A binder against the Lachnospiraceae cupin, followed substitution by substitution

The target was a cupin from Lachnospiraceae, possibly one domain of a longer protein. Cupins are built around a barrel of beta strands.

Target sequence: MKKYSWDGKKGFGVFEESGQWRIAHHVYEETVNGMAAAGTWGIHRDSDEVFVLIRGSAALAVKGAEEDGRMSVFQLEKKQIYMVEAGEPHILILKEDTEVLVIENRNMDNSVKFAAQPEEKEKIETFMKGDIVA

The starting design was a 66-residue minibinder, mostly helical.

Starting sequence: ETEEERILRELPFPVRFAQLLLQVLDEAEERGQAPDDPGFTAEQRFQFLAEARERADKLEAREAAQ

Predicted complex (target, then binder):
């Protein structure tokens, strides 16, 4: 039996698994993938993660693996492919009415989370208020 | 095999699939089926994923035949 769930349900969902990979998506839900959830860096130690903006507006924050690693925040553009490499700290932030496709390893168990510093969170908040285009 | 197909085949799967999906979505936009349309149905989303997967499978099958 095949089951697909690209039906606009909020949060994170998996469409399909293919060998070692899974095809999933994020649909905006403030406490899952919106600004309210943007205080925690994620690291996937065993998987690259590919992001594709399907609709709406989203930002991706990345930094070096070192604790004081240089941080960047940028808007996802349509028709672009973004890859976060295994071990790279990242935060995905969606605005309302946004859907982002994700392709990653089917097993994401070797993942770590850690709190963003106050200045890192403030940089993301400022970016989301001023620089992201609707 | 075209040069585009060879380049696609050489990409890692997550990037290759993403590129094939973007091609499928571009073609849908040319037909007036924009993926950012709020009326876009779950059936249409499923069909685009299925087509991207079919293109990936055909590309892999062509490689195996060489």
């Amino acid at each position: 039996m095949k089951k697909y769930s690209w039906d606009g349900k909020k949060g994170f969902g998996v469409f399909e698994e293919s060998g070692q990979w899974r095809i999933a998506h994020h649909v905006y839900e403030e406490t899952v993938n919106g600004m309210a959830a943007a205080g925690t860096w994620g690291i996937h130690r065993d998987s690259d993660e590919v992001f594709v903006l399907i609709r709406g507006s989203a930002a991706l924050a990345v930094k070096g693996a070192e604790e004081d690693g240089r941080m960047s925040v940028f808007q996802l553009e349509k028709k672009q492919i973004y890859m976060v490499e295994a071990g790279e700290p990242h935060i995905l932030i969606l605005k309302e009415d946004t859907e982002v496709l994700v392709i990653e390893n089917r097993n994401m168990d070797n993942s770590v989370k850690f709190a963003a510093q106050p200045e890192e969170k403030e940089k993301i908040e400022t970016f989301m208020k001023g620089d992201i285009v609707a | 095999e075209t040069e585009e197909e060879r380049i696609l085949r050489e990409l890692p799967f997550p990037v290759r699939f993403a590129q094939l999906l973007l091609q499928v979505l571009d073609e849908a936009e040319e037909r007036g089926q924009a993926p950012d349309d709020p009326g876009f149905t779950a059936e249409q989303r499923f069909q685009f994923l299925a087509e991207a997967r079919e293109r990936a499978d055909k590309l892999e099958a062509r490689e195996a035949a060489q």

The starting design laid its second and third helices across the target's strands and nearby loops. On helix 2, Phe13, Pro14 and Phe17 met a greasy patch formed by the target's Trp21, Ile23, Val50 and Ile103. Further along, Ala18 and Leu22 reached the target's Ile81, while Asp26 and Glu29 paired with its Lys79. In the loop between the helices, Asp36 paired with the target's Lys78. On helix 3, Ala42 and Arg45 lay against the target's Trp6, Phe46 met its Tyr4, Leu49 met its Phe15 and Leu101, and Arg53 paired with its Glu16. Both the structures and the binding outcomes described here were computed, not measured in a laboratory.

The first mutant carried p.Leu21His, on helix 2. Predicted binding was improved, and the substitution was carried forward. Leu21 had only grazed the target's Leu101, whereas His21 rested firmly against it. The fuller contact with a nonpolar neighbor probably helped, since the histidine ring can still offer a broad surface to leucine.

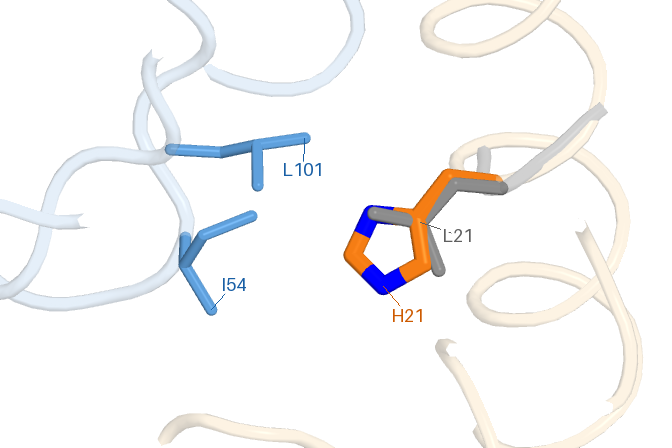
Close-up of p.Leu21His with the target's Ile54 and Leu101; the old side chain is gray, the new one orange and the target's residues blue. Throughout, dashed lines are the polar contacts of just the one model drawn; the text goes by what most predictions agree on, which may be fewer bonds.

In the loop between helices 2 and 3, p.Pro35Ala was made on the new parent sequence. Predicted binding was unchanged, and the parent was kept. Pro35 had covered the target's Ile54, and its backbone had hydrogen-bonded to the target's Arg55. The smaller Ala35 only brushed Ile54, and the binder's Val15 also let go of the target's Ile81. The contacts do not explain why these losses cost nothing.

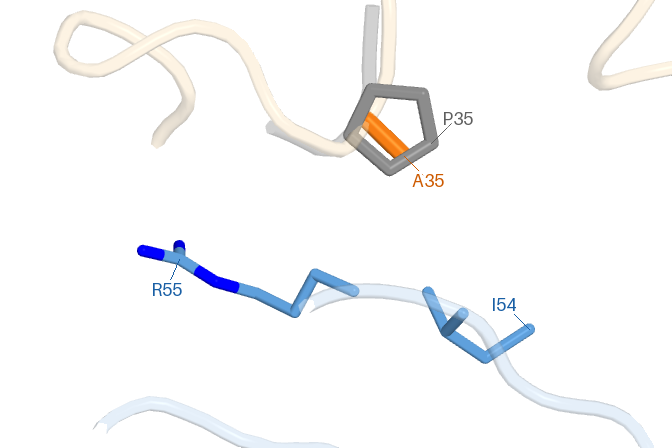
Close-up of p.Pro35Ala with the target's Ile54 and Arg55.

The double mutant p.Phe46Tyr/p.Arg53Ile altered two positions on helix 3. Its predicted affinity was far lower, so neither substitution was kept. Tyr46 held the target's Tyr4 and Phe15, and added contacts with Ser5 and Trp6 and a hydrogen bond to the backbone of Ser5. Arg53 had paired with the target's Glu16 and hydrogen-bonded to Ser18, despite lying near the like-charged Lys2; Ile53 touched only Tyr4. Losing the positive charge opposite Glu16 may have been the larger problem, but the two changes were not separated.

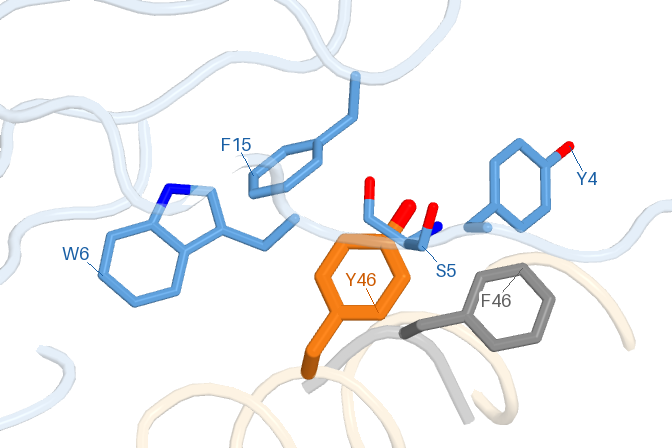
Close-up of p.Phe46Tyr with the target's Tyr4, Ser5, Trp6 and Phe15.

Next came p.Glu10Gln/p.Leu49Ile, one substitution on helix 1 and one on helix 3. Together they were predicted to be harmless, but brought no gain, and the parent sequence stayed in place. Residue 10 had no steady contact with the target in either form. Ile49 still lay against the target's Phe15, as Leu49 had, which fits the similar size and greasiness of the two side chains.

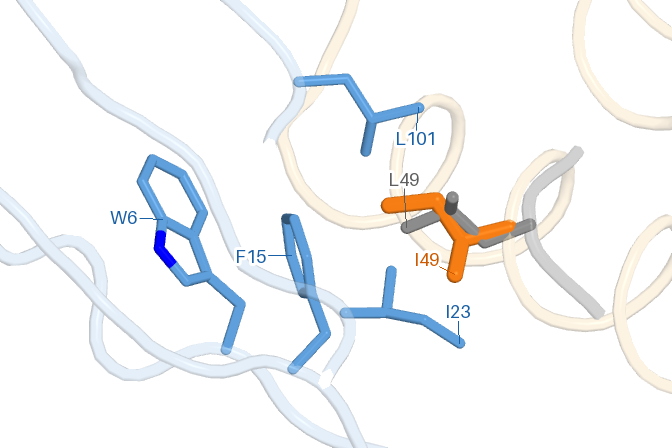
Close-up of p.Leu49Ile with the target's Trp6, Phe15, Ile23 and Leu101.

The mutant p.Asp26Glu/p.Arg53Asn touched both main helices. It was expected to be a much weaker binder and was dropped. Asp26 had paired with the target's Lys79, but Glu26, despite the same charge, found no steady partner. Asn53 hydrogen-bonded to the target's Tyr4 and gave up Glu16 and Ser18. Asparagine is uncharged and cannot replace arginine's salt bridge, a likely part of the loss, though the change at 26 may have contributed.

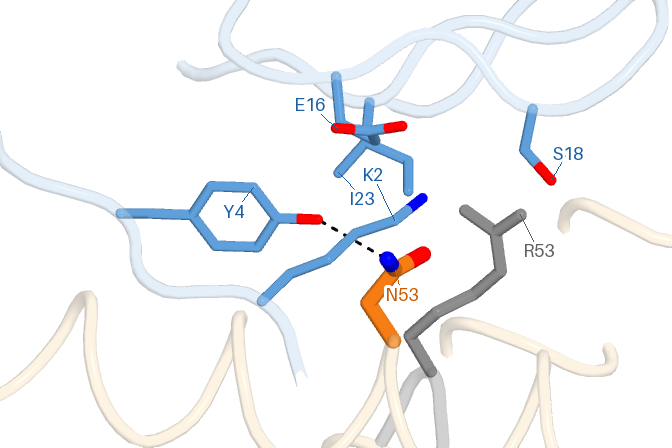
Close-up of p.Arg53Asn with the target's Lys2, Tyr4, Glu16, Ser18 and Ile23.

With p.Phe40Ile/p.Ala50Val, one substitution fell in the loop before helix 3 and the other on that helix. Predicted binding was improved, and both entered the parent sequence. Phe40 had scarcely met the target's Arg55, and Ile40 had no steady contact. Ala50 had touched the target's Tyr4; the larger Val50 reached Phe15 as well, a plausible source of the gain. Elsewhere, Asp36 gained contact with Arg55 and a hydrogen bond to the backbone of Gly56. The pair was not split, so the credit stays shared.

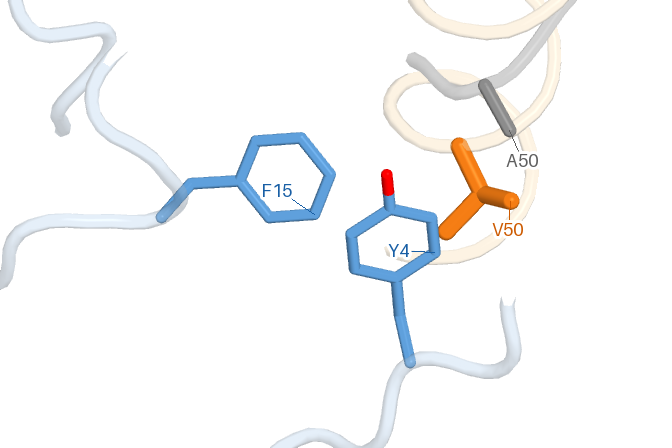
Close-up of p.Ala50Val with the target's Tyr4 and Phe15.

On helix 2, p.Gln19Tyr/p.Glu29Pro was tried. Predicted binding was reduced, and the parent sequence was retained. Gln19 had lain against the target's Ile81, which Tyr19 only skimmed. Glu29 had paired with the target's Lys79; proline has no charge to offer, and Pro29 made no steady contact. Asp36 also lost its contacts with Arg55 and Gly56. The missing charge at 29 is a reasonable suspect, not an isolated cause.

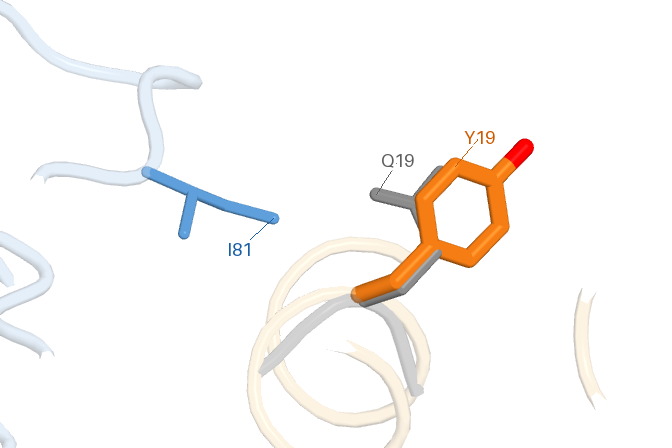
Close-up of p.Gln19Tyr with the target's Ile81.

The mutant p.Phe13Ala/p.Phe46Ile replaced an aromatic residue on each main helix. It was predicted to be strongly harmful and was not kept. Phe13 had covered the target's Ser18, Trp21, Ile23 and Ile103, while Ala13 kept only Trp21. Phe46 had met Tyr4, Ser5, Trp6 and Phe15, while Ile46 kept only Trp6. Both replacements are smaller and lack an aromatic ring, so lost buried surface probably mattered, in proportions that cannot be assigned.

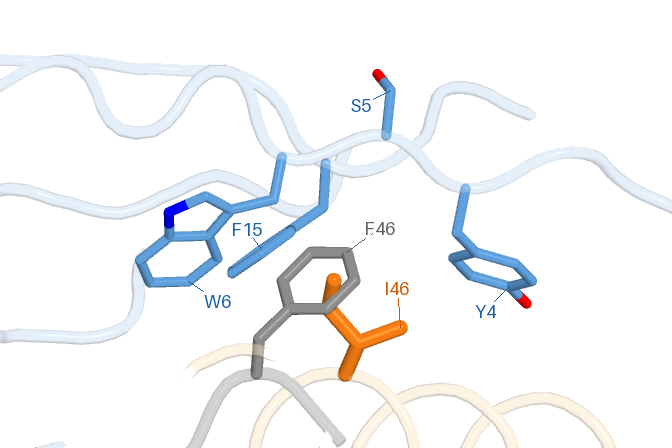
Close-up of p.Phe46Ile with the target's Tyr4, Ser5, Trp6 and Phe15.

In p.Leu49Ile/p.Arg53Lys, both substitutions sat on helix 3. The mutant was expected to be a stronger binder, and both changes joined the parent sequence. Ile49 held the target's Phe15 and added Leu101. Lys53 lost the salt bridge with Glu16 and the hydrogen bond to Ser18, but stayed against Glu16 and Phe15 and gained Ile23. Nearby, the binder's Glu43 formed new contacts with Ser5 and Trp6. Lysine's retained positive charge beside Glu16 may explain why this change was tolerated; which substitution brought the gain remains open.

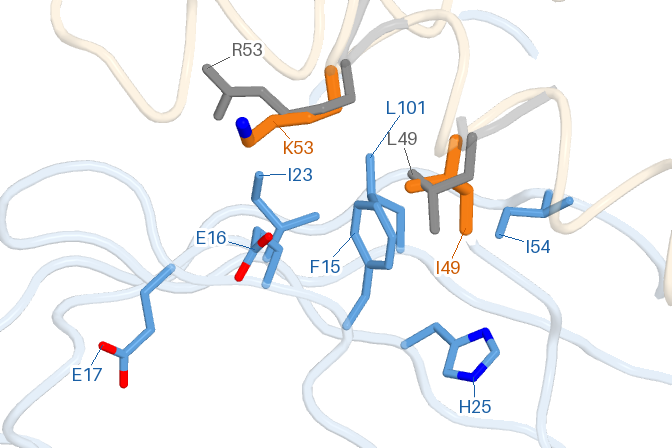
Close-up of p.Arg53Lys and p.Leu49Ile with the target's Phe15, Glu16, Glu17, Ile23, His25, Ile54 and Leu101.

The mutant p.Leu22Phe/p.Asp36Pro changed helix 2 and the following loop. Its predicted affinity was far lower, and the parent sequence was unaltered. Phe22 kept the target's Val52, Lys79 and Ile81 and added Gln80. Asp36 had touched Arg55, hydrogen-bonded to the backbone of Gly56 and paired with Lys78; Pro36 held none of these. Removing a negative charge next to basic residues probably hurt, although the bulkier Phe22 cannot be cleared.

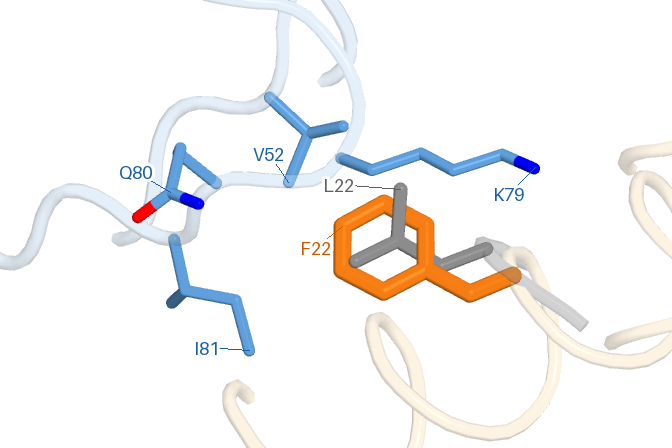
Close-up of p.Leu22Phe with the target's Val52, Lys79, Gln80 and Ile81.

For p.Phe17Ile/p.Glu60Tyr, the positions were on helix 2 and late in helix 3. Predicted binding was greatly reduced, and neither change was adopted. Phe17 had spanned the target's Ile23, Leu101 and Ile103, and the smaller Ile17 lost Leu101. Neighboring Phe13 also came away from Ser18, Ile23 and Ile103. Glu60 had only glanced against Ser18, and Tyr60 had no steady contact. The smaller side chain at 17 is the likelier cause, but this remains an inference.

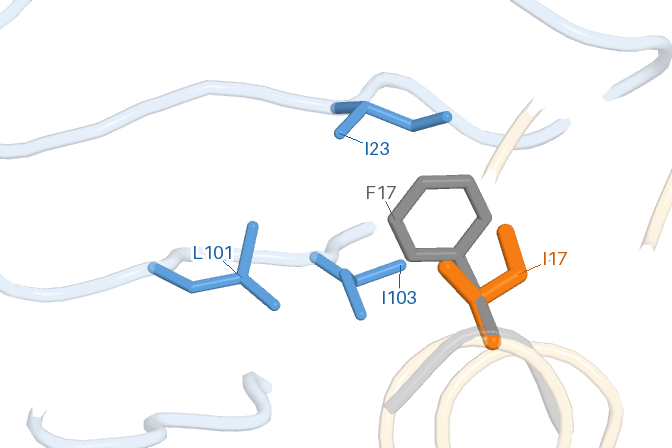
Close-up of p.Phe17Ile with the target's Ile23, Leu101 and Ile103.

The single substitution p.His21Leu restored the starting residue on helix 2. Predicted binding was unchanged, and the parent kept its histidine. Both His21 and Leu21 rested against the target's Ile54 and Leu101, and Gln19 gained Ile81. In this later background, contact with those nonpolar residues seemed to matter more than which of the two side chains supplied it.

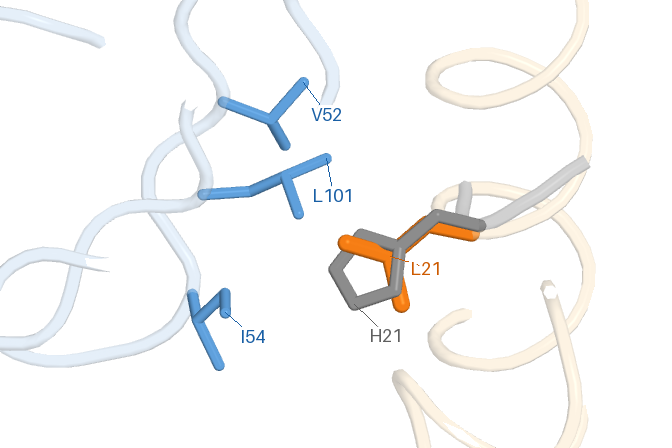
Close-up of p.His21Leu with the target's Val52, Ile54 and Leu101.

Helix 3 was changed twice in p.Ala42Val/p.Ile49Val. The mutant was expected to be a weaker binder and was set aside. Val42 kept the target's Trp6 and added Glu99, while Val49 still met Phe15 and Leu101. Asp36 lost Arg55 and Gly56, and Glu43 lost its hydrogen bond to Ser5. Why these modest changes in size had such effects elsewhere is not clear from the contacts.

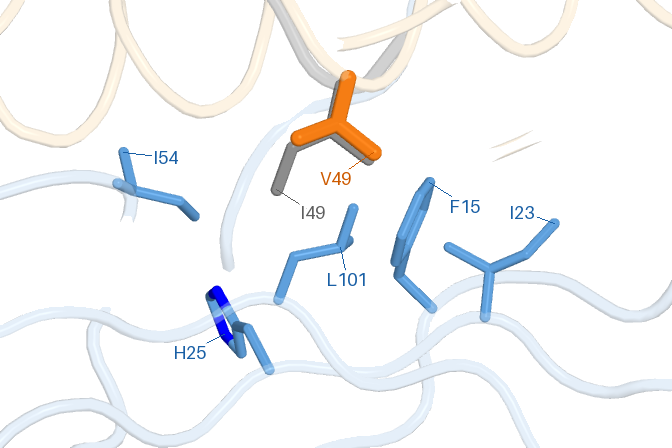
Close-up of p.Ile49Val with the target's Phe15, Ile23, His25, Ile54 and Leu101.

The mutant p.Phe17Tyr/p.Gln47Arg paired a helix 2 position with one on helix 3. Predicted binding was reduced, and the parent sequence was kept. Tyr17 still touched the target's Ile23, Leu101 and Ile103, but its hydroxyl brought polarity to a greasy patch, a possible penalty. Gln47 had hydrogen-bonded to the backbone of Tyr4, whereas Arg47 merely grazed that residue. Glu43 also lost Ser5 and Trp6. The two effects cannot be told apart.

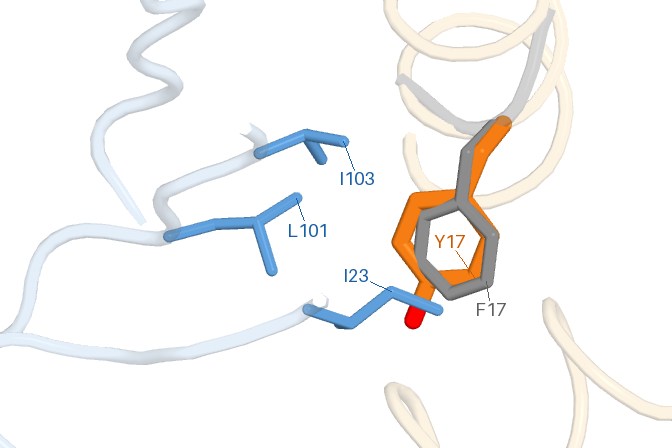
Close-up of p.Phe17Tyr with the target's Ile23, Leu101 and Ile103.

Helix 2 was altered at two places in p.Pro14Asp/p.Ala18Val. Predicted affinity was far lower, and both substitutions were discarded. Pro14 had lain against the target's Trp21, Val50 and Ile103, and Ala18 against Ile81. The model could no longer place the mutant reliably on the target, so its new contacts cannot be read. A charged aspartate facing that nonpolar patch is a likely contributor, with the role of Val18 unresolved.

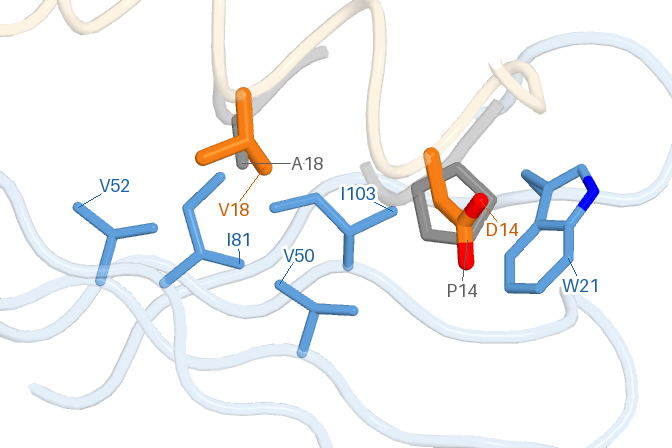
Close-up of p.Pro14Asp and p.Ala18Val with the target's Trp21, Val50, Val52, Ile81 and Ile103.

On helix 3, p.Val50Asn was made alone. It was predicted to be harmful, and Val50 stayed. Val50 had touched the target's Tyr4 and Phe15. Asn50 kept Tyr4 and hydrogen-bonded to its backbone, but lost Phe15, as did the binder's Lys53. The new hydrogen bond apparently did not repay the loss of nonpolar contact.

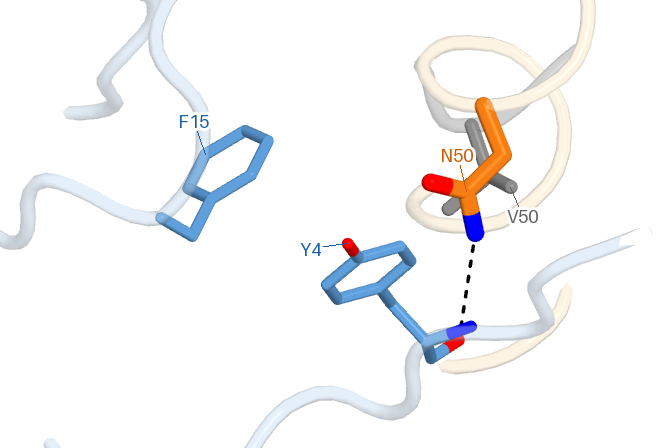
Close-up of p.Val50Asn with the target's Tyr4 and Phe15.

The mutant p.Pro14Val/p.Arg45His took one position from each main helix. It was expected to be a far weaker binder, and the parent sequence stood. Val14 retained the target's Trp21, Val50 and Ile103. Arg45 had paired with Glu99 while touching Ile54 and Arg55; His45 kept the latter two but lost Glu99. The weakened charge pairing is a plausible cause, though Val14 may also have contributed.

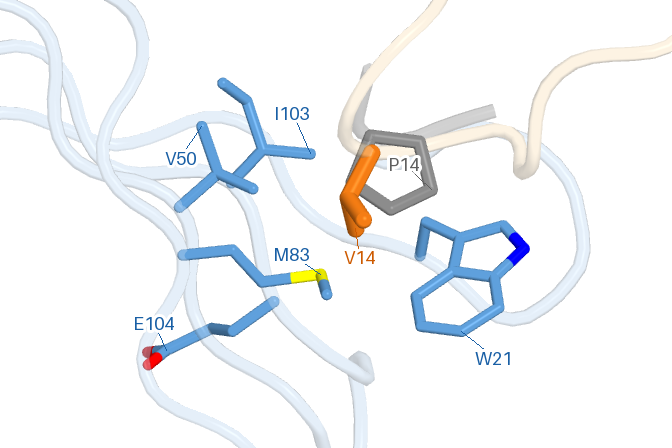
Close-up of p.Pro14Val with the target's Trp21, Val50, Met83, Ile103 and Glu104.

The best design overall was therefore the parent sequence carrying p.Leu21His/p.Phe40Ile/p.Leu49Ile/p.Ala50Val/p.Arg53Lys. Its predicted binding was far improved over the starting design, and its modelled interface was confident.

Final sequence: ETEEERILRELPFPVRFAQLHLQVLDEAEERGQAPDDPGITAEQRFQFIVEAKERADKLEAREAAQ

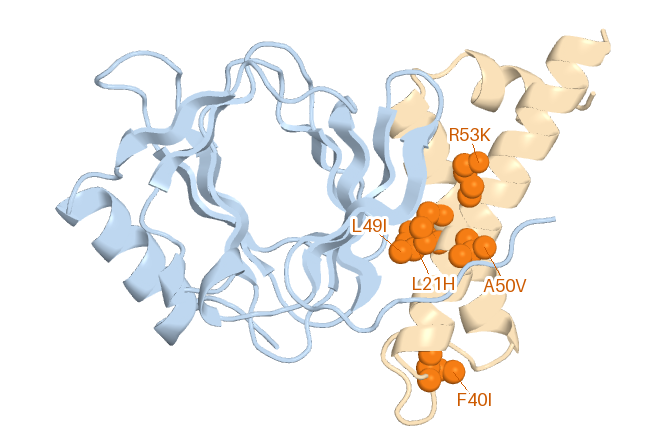
The whole final complex, with the target pale blue, the binder pale orange and the side chains that differ from the start shown as orange spheres.

Taken together, the predictions favored a binder that kept a greasy face on helix 2. Phe13, Pro14 and Phe17 covered the target's Trp21, Ile23, Val50, Leu101 and Ile103, and every mutant that changed one of them lost predicted binding. Each also carried a second substitution, so the case for large aromatics at 13 and 17 and for proline at 14 is suggestive, not proven. Position 21 accepted histidine or leucine in the later background, provided the side chain covered Ile54 and Leu101.

On helix 3, the clearest lesson was at 50, where valine was favored over asparagine in a direct test: this spot wants a nonpolar side chain reaching Tyr4 and Phe15. Phe46 appeared worth keeping against Tyr4, Ser5, Trp6 and Phe15, though both of its replacements came with another change. Isoleucine suited position 49, and leucine was similar in an earlier background. At 53, lysine appeared in an improved mutant, while isoleucine and asparagine appeared in much weaker ones, which favors a positive charge near Glu16.

Around the rim, the predictions favored acidic residues at 26, 29 and 36, facing Lys79 and Lys78, and arginine at 45, facing Glu99. Aspartate at 26 may also be preferable to the longer glutamate. These charge lessons all come from paired substitutions and remain provisional. The predictions advise against putting charge into the greasy patch, shrinking its aromatics, or giving up the salt bridges at its edge. They also warn that keeping the same contacts does not guarantee the same predicted binding.